Nanobody design against a DUF4286 domain-containing protein

The target was a DUF4286 domain-containing protein from unclassified Ignavibacteriales, possibly a single domain of the full protein. Its site combined a helical surface with neighbouring strands and a loop.

Target sequence: MIYYKVNISLNKNIENKWLDWMNKIHVPEVLNTGYFLGHKILKNIQPENDQDKVEYTIMYECESINKYLEYSVKAAPELQKKHTELFKGTFTANREILEAI

Starting nanobody sequence: EVQLVESGGGLVQPGGSLRLSCAASGRISFIADEGWYRQAPGKGRELVAGIITGVGIKGYADSVKGRFTISRDNAKNTLYLQMNSLRPEDTAVYYCAFGTLDDDADYGEGYAYWGQGTLVTVSS

Structure prediction before any mutation:
Amino acid sequence: MIYYKVNISLNKNIENKWLDWMNKIHVPEVLNTGYFLGHKILKNIQPENDQDKVEYTIMYECESINKYLEYSVKAAPELQKKHTELFKGTFTANREILEAI
Amino acid sequence: EVQLVESGGGLVQPGGSLRLSCAASGRISFIADEGWYRQAPGKGRELVAGIITGVGIKGYADSVKGRFTISRDNAKNTLYLQMNSLRPEDTAVYYCAFGTLDDDADYGEGYAYWGQGTLVTVSS
Repeated sequence: MIYYKVNISLNKNIENKWLDWMNKIHVPEVLNTGYFLGHKILKNIQPENDQDKVEYTIMYECESINKYLEYSVKAAPELQKKHTELFKGTFTANREILEAI
Repeated sequence: EVQLVESGGGLVQPGGSLRLSCAASGRISFIADEGWYRQAPGKGRELVAGIITGVGIKGYADSVKGRFTISRDNAKNTLYLQMNSLRPEDTAVYYCAFGTLDDDADYGEGYAYWGQGTLVTVSS
């Protein structure tokens, strides 16, 4: 099992708008690519960092490295572009690939 | 701004070998997932082999495992695909591609780069 982990830091003033869009639009589109088996959205409650920021982790479950690789080239660019078009200047993100042992 | 140029395709007999090269030029400011894809006539592009650049983990399509090897020469900024024991069903246009892991909030565009493709024909 591969986990695609997206760590995202948001301005607090856009948190509700971002959560609504993530749950109603973005995550369904990511799952509809067929490359992932499921997801979780987690709010980071420790460590407490910036008072103007909130931090989230999105975990996507992926059955194999091959499925992740295809996602990263075929689908991710368009989906990331949509996110950035809506939230540019209000977030930072980084990504990690984890393997279940 | 990033350009990918494939080479090394051609006509080869079944059981033969070819080595594909993908030379990358231009600047890429972050981590890339790199790979070789192929498209047979009338079909979609499918992954052949790929590398997650940061950790160097490789993935291979089941149909090519044990026959194809992906590798990278960082000094030449070139991605390779060594194809051994070629079969007629390997006939396709082969493309190299980069996908980017976006670690920068300022990207507003998609981050996939594709080469123009190189034809591999396996036929007696």

Residues are numbered sequentially along each chain, not by an antibody scheme. All structures and binding outcomes came from computational prediction, not from measurement.

At the start, the binder's framework lay against the helical surface: Tyr37, Arg45, Leu47, Tyr60 and Trp114 together reached target Asn66, Leu69, Glu70, Val73 and Lys74. In CDR1, binder Asp33 hydrogen-bonded to target Tyr68 and Ser72, while CDR2 and CDR3 added packing contacts. Each step changed the binder and was compared with the parent sequence, the best design up to that point.

Step 1. G59T and A112Y were introduced together. Binder Gly59, in CDR2, had grazed target Ile65, Asn66 and Leu69, while Ala112, in CDR3, had rested on target Val73. Predicted binding was much weaker, and the parent sequence was retained. No reliable pose emerged. Both changes enlarged small residues near the helical surface, so crowding was plausible, but neither could be blamed individually.

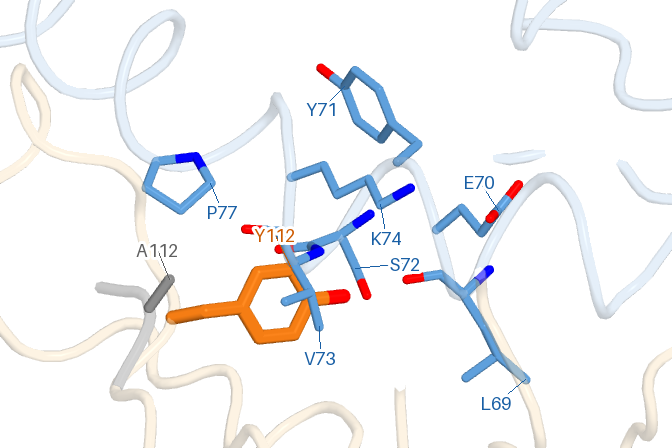
A112Y overlaid on the parent's pose near target Ser72, Val73 and Lys74, with the old side chain gray, the new one orange and target residues blue. Only one of the repeated predictions is pictured each time, with dashes for its possible hydrogen bonds; some don't hold up in repeat predictions, and the text doesn't count them.

Step 2. E109K and A112F both altered CDR3, where Glu109 had brushed target Lys81 and Ala112 had contacted target Val73. The modelled interface deteriorated sharply, and both changes were dropped. The variant could not be placed with confidence. Repulsion between lysines or the bulk of the phenylalanine ring could have been responsible.

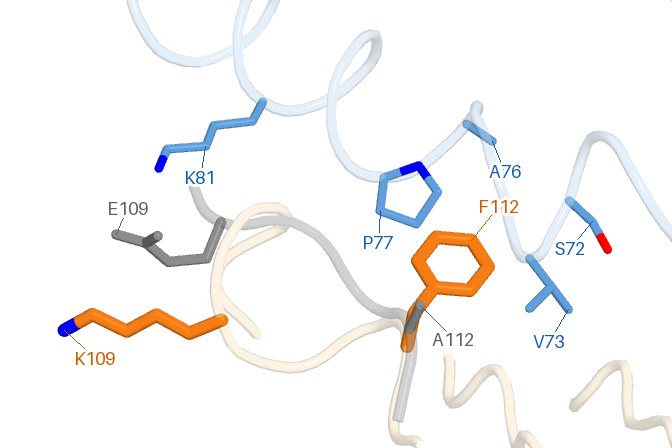
A112F and E109K overlaid on the parent's pose, with target Val73, Pro77 and Lys81.

Step 3. V55S replaced a CDR2 valine that had made no lasting contact with the target. The variant was predicted to bind much more tightly and became the parent sequence. Ser55 made no steady contact either. Elsewhere, binder Tyr37 shifted its packing from target Lys74 to Glu70, binder Ala97 reached target Val73, and binder Asp33 stopped packing against target Tyr68. A small polar residue may have suited the loop better, but the contacts did not explain so large a gain.

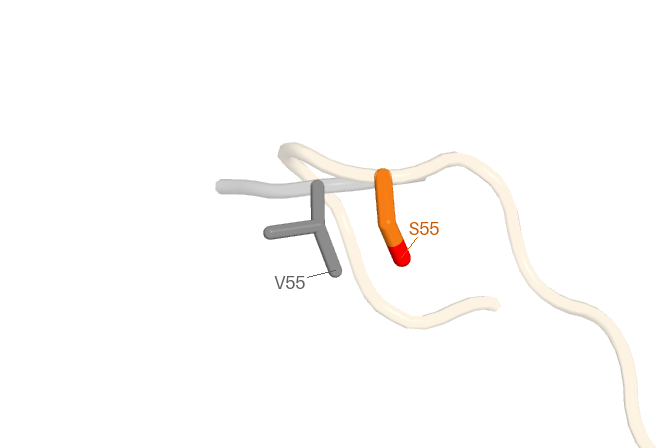
V55S, with no target residue near enough to be drawn.

Step 4. I57W and G59H placed two rings in CDR2. Binder Ile57 had lain against target Ile65, and Gly59 had only skimmed target Ile65 and Asn66. The pair was predicted to weaken binding greatly and was discarded. Without a dependable pose, overfilling of the space beside target Ile65 remained only a possible explanation.

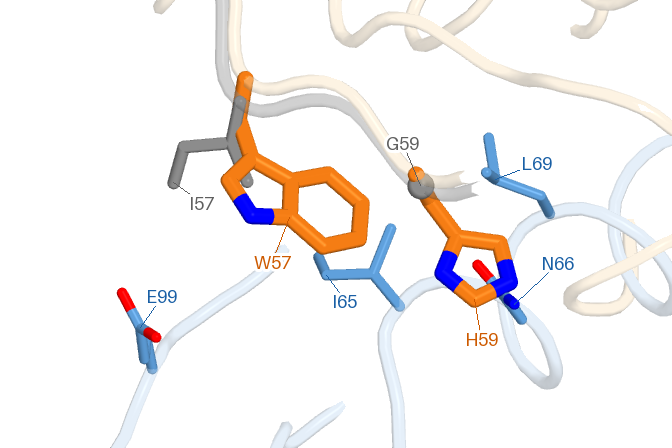
I57W and G59H overlaid on the parent's pose, with target Ile65, Asn66, Leu69 and Glu99.

Step 5. A32Y enlarged a CDR1 residue that had lightly touched target Tyr68 and Ile97. Predicted binding was essentially unchanged, so the parent sequence stood. The new tyrosine packed against both residues and hydrogen-bonded to the backbone of target Arg95, while binder Ala97 lost target Val73. There was evidently room for a ring, but added contacts did not guarantee a predicted gain.

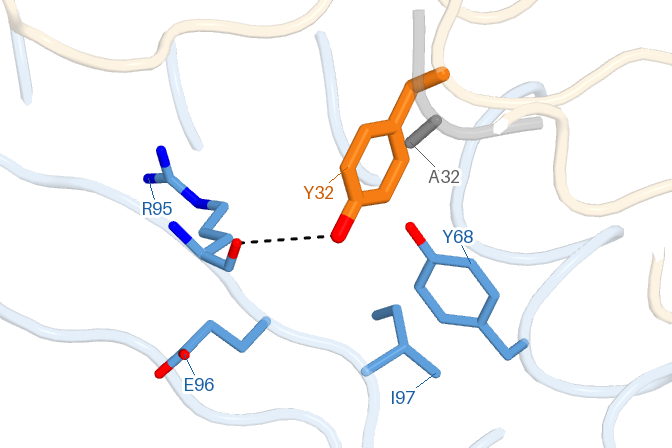
A32Y beside target Tyr68, Arg95 and Ile97.

Step 6. D103E and Y111F were conservative changes in CDR3. Asp103 had grazed target Ala93, and Tyr111 had packed against target Pro77 and Gln80. The variant was predicted to bind more weakly and was set aside. Glu103 found no steady partner, Phe111 scarcely reached target Pro77, and binder Leu47 lost its backbone hydrogen bond to target Glu70. The tyrosine hydroxyl may have helped seat the loop, although the two changes were not separated.

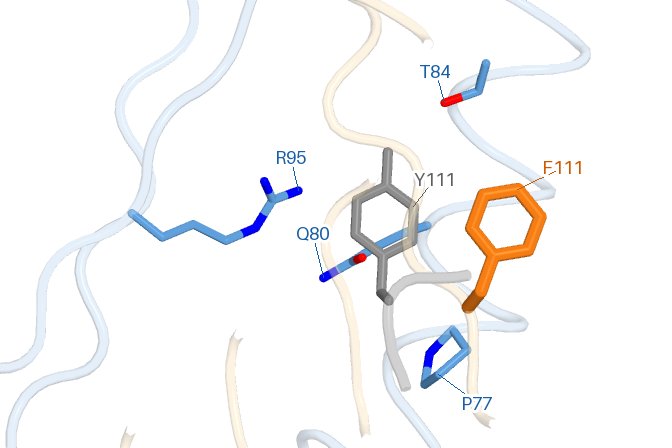
Y111F near target Pro77, Gln80, Thr84 and Arg95.

Step 7. A112Y was made alone, replacing the methyl group that had rested on target Val73. The modelled interface deteriorated severely, and the alanine was kept. Tyr112 packed against target Ser72 and Val73 and hydrogen-bonded to Ser72. However, binder Tyr37 lost both its bond to the backbone of target Leu69 and its packing on Glu70. The ring probably wedged the framework away from the helix, which could also account for steps 1 and 2.

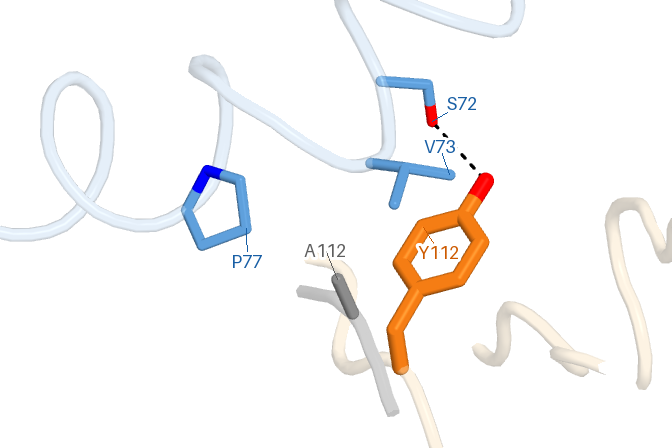
A112Y with target Ser72, Val73 and Pro77.

Step 8. G50I added a branched side chain in CDR2, where the glycine had just reached target Leu69. Predicted binding became far weaker, and the change was rejected. No trustworthy pose was found. Glycine probably left room for the target's leucine, or permitted a backbone shape that isoleucine could not adopt.

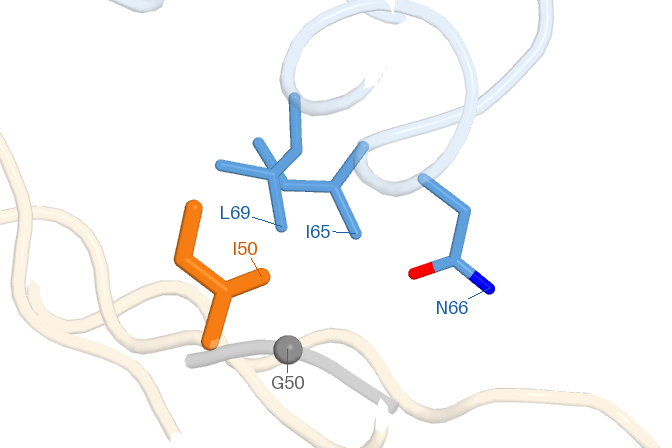
G50I overlaid on the parent's pose, with target Ile65, Asn66 and Leu69.

Step 9. L101V and D106Y were combined in CDR3. Leu101 had packed against target Arg95 and Ile97, whereas Asp106 had brushed target Thr84. The combination was predicted to weaken binding and was not kept. Val101 only grazed target Arg95, and Tyr106 made little contact with target Thr92 and Ala93. The shorter valine may have given up packing on the strand that the tyrosine did not replace.

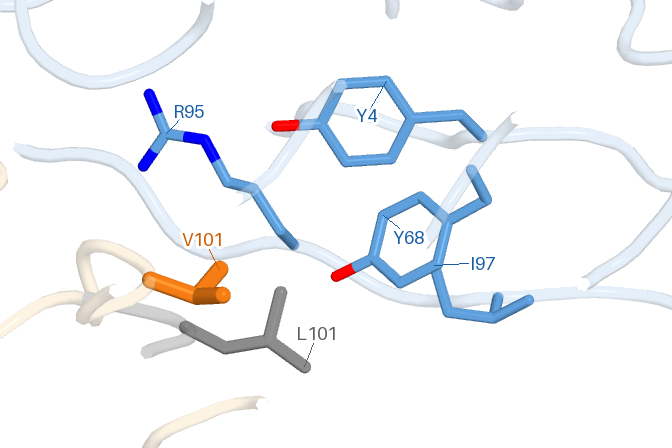
L101V near target Tyr4, Tyr68, Arg95 and Ile97.

Step 10. D106R and G110L changed two loosely engaged CDR3 residues: Asp106 had barely reached target Thr84, and Gly110 had lacked a steady partner. The modelled interface improved, and both changes entered the parent sequence. Arg106 formed a backbone-to-backbone hydrogen bond with target Ala93, while Leu110 packed against target Ser72 and bonded through its backbone to Gln80. Binder Tyr107 gained hydrogen bonds to target Gly89 and Arg95, and Glu109 gained one to target Thr84. The loop seemed to have settled between helix and strand, though neither change could claim the credit alone.

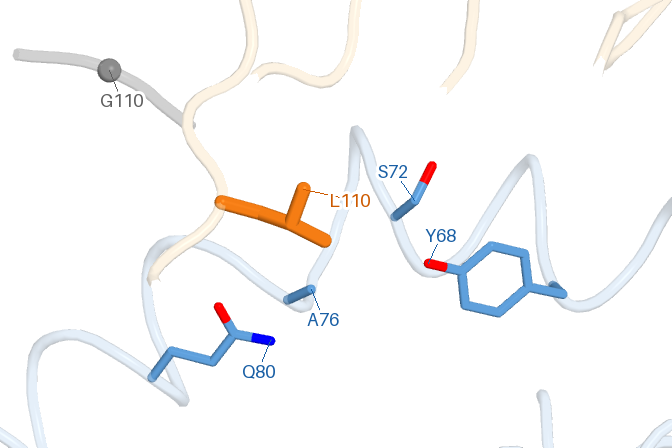
G110L, with the parent overlaid on the variant's pose, near target Tyr68, Ser72, Ala76 and Gln80.

Step 11. G59L and G108L replaced two glycines. Binder Gly59 had skimmed target Ile65 and Asn66, and the backbone of Gly108 had hydrogen-bonded to target Arg95. The variant was predicted to bind far more weakly and was abandoned. It had no convincing pose. Either leucine might have obstructed a close approach; all three replacements of Gly59 had fared badly, but always alongside another change.

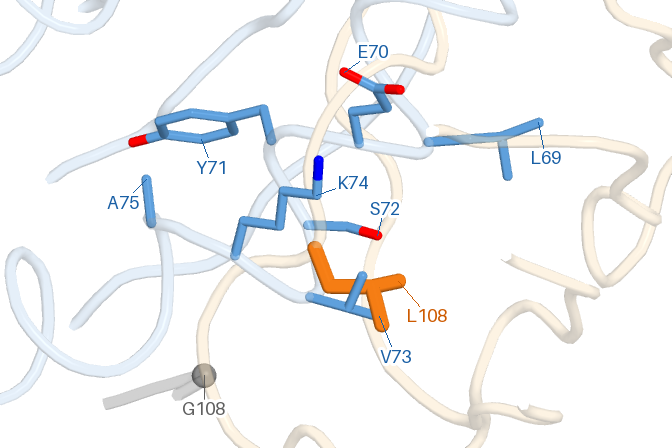
G108L overlaid on the parent's pose, with target residues Leu69 through Ala75.

Step 12. I51Q and I52W altered adjacent CDR2 residues. Ile51 had grazed target Leu69, while Ile52 had packed against target Ile65, Tyr68 and Leu69. Predicted binding was weaker, leaving the parent sequence in place. Gln51 remained marginal, and Trp52 kept the old contacts and added target Ile97. Binder Leu47, however, lost its packing on target Leu69 and its bond to Glu70, suggesting that the pair had displaced the framework.

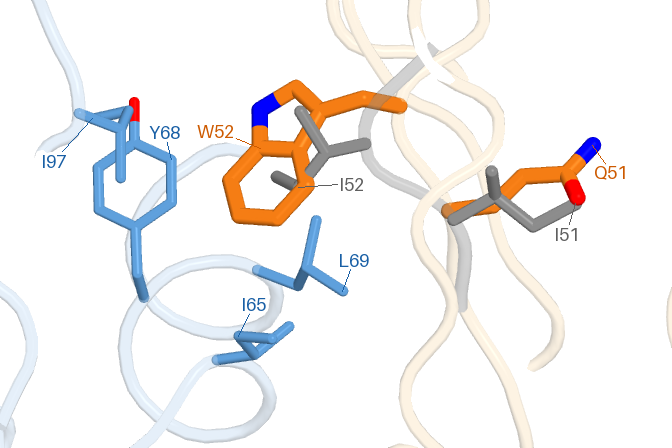
I52W and I51Q beside target Ile65, Tyr68, Leu69 and Ile97.

Step 13. Y107D was paired with A112Y. Binder Tyr107 had packed against target Thr84, Lys88 and Phe91 and hydrogen-bonded to Gly89 and Arg95; Ala112 had touched target Val73. The changes were predicted to weaken binding drastically, and neither was retained. Asp107 kept only the Phe91 contact and its backbone bond to Arg95. Tyr112 again bonded to target Ser72, while binder Asp33 lost that partner and Tyr37 lost its hold on target Leu69 and Glu70. Since A112Y alone had been very damaging, the cost of Y107D remained uncertain.

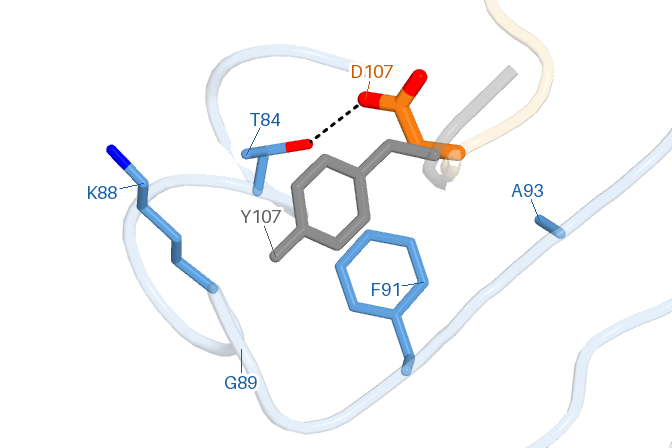
Y107D near target Thr84, Lys88, Gly89 and Phe91.

Step 14. I57Y and K58I changed CDR2 residues that had each brushed target Ile65, with Ile57 also grazing target Glu99. The modelled interface was about as good as before, and the parent sequence was kept. Tyr57 packed against both target residues and hydrogen-bonded to Glu99, whereas Ile58 had no steady contact. Position 57 could therefore accommodate a ring, which made bulk there a less likely explanation for step 4.

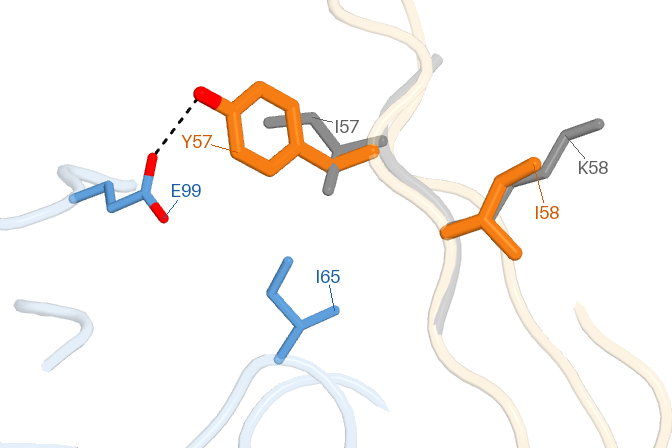
I57Y and K58I with target Ile65 and Glu99.

Step 15. E109N and L110S shortened neighbouring CDR3 side chains. Glu109 had packed against target Gln80 and Thr84 and bonded to Thr84; Leu110 had touched target Ser72 and bonded through its backbone to Gln80. Predicted binding stayed much the same, and the pair was not adopted. Asn109 preserved the Thr84 bond, while Ser110 kept the backbone bond and added another to Gln80. These hydrogen bonds may have mattered more than the charge at 109 or the leucine's bulk.

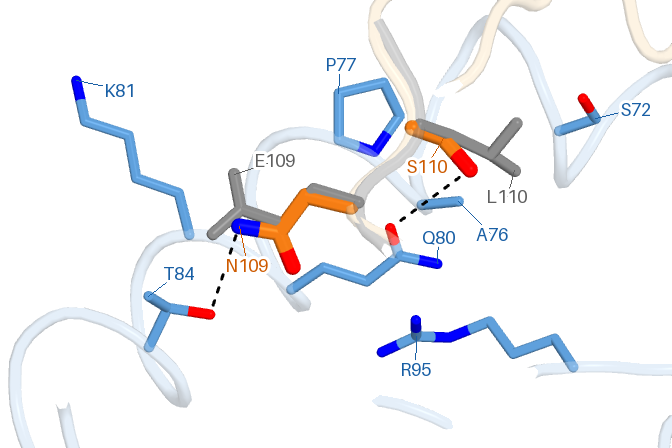
E109N and L110S near target Ser72, Gln80, Lys81 and Thr84.

Step 16. G99V and E109D were made in CDR3. Binder Gly99 had scarcely touched target Val73, and Glu109 had contacted target Gln80 and Thr84. The variant was predicted to bind more tightly and replaced the parent sequence. Val99 packed against target Ser72 and Val73, Asp109 maintained the Thr84 hydrogen bond, and binder Leu110 gained packing on target Gln80. Valine plausibly filled a small gap against the helix, though the shorter acid may also have contributed.

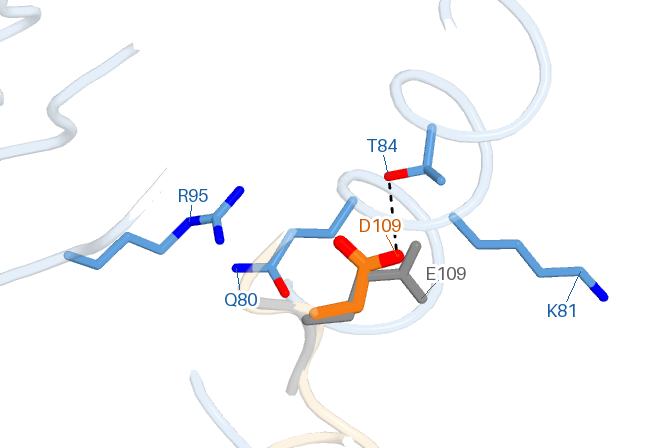
E109D near target Gln80, Lys81, Thr84 and Arg95.

The best design overall carried V55S, G99V, D106R, E109D and G110L. Its interface was modelled with confidence, and its predicted binding was much stronger than at the start.

Final nanobody sequence: EVQLVESGGGLVQPGGSLRLSCAASGRISFIADEGWYRQAPGKGRELVAGIITGSGIKGYADSVKGRFTISRDNAKNTLYLQMNSLRPEDTAVYYCAFVTLDDDARYGDLYAYWGQGTLVTVSS

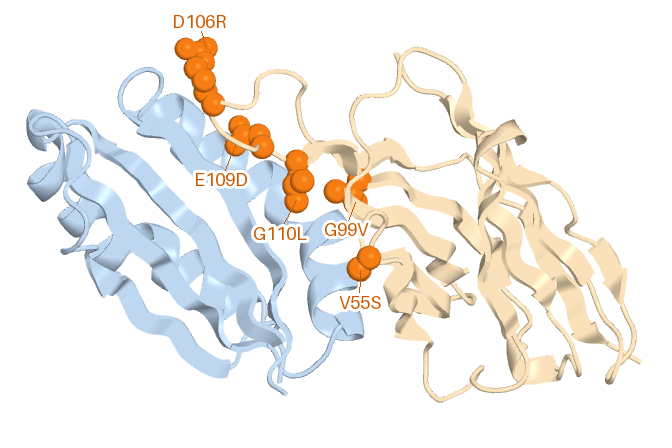
The final complex, with the target pale blue, the binder pale orange and side chains that differ from the start as orange spheres.

The predictions favored a binder lying close against the target's helical surface. Binder Tyr37, Leu47, Ile52 and Trp114 supplied hydrophobic packing around target Leu69 and Val73, supported by hydrogen bonds from Asp33 and Tyr37 and from the backbones of Arg45, Leu47 and Tyr60. Near target Val73, compact side chains suited best: alanine at binder position 112 and, with less certainty, valine at 99. Away from the contact surface, serine was strongly preferred to valine at 55.

The predictions also favored a CDR3 spanning helix and strand, with Arg106, Tyr107 and Gly108 making backbone bonds to target Ala93 and Arg95. Tyrosine at 107 covered target Thr84, Lys88 and Phe91, a polar side chain at 109 reached target Thr84, and leucine or serine at 110 engaged target Gln80. The clearest things to avoid were an aromatic ring at 112 and isoleucine in place of Gly50. Enlarging Gly59 or Gly108 and shortening Leu101 were suspect, though never tested alone. New contacts offered no predicted benefit when the framework's hydrogen bonds to the helix were lost in exchange.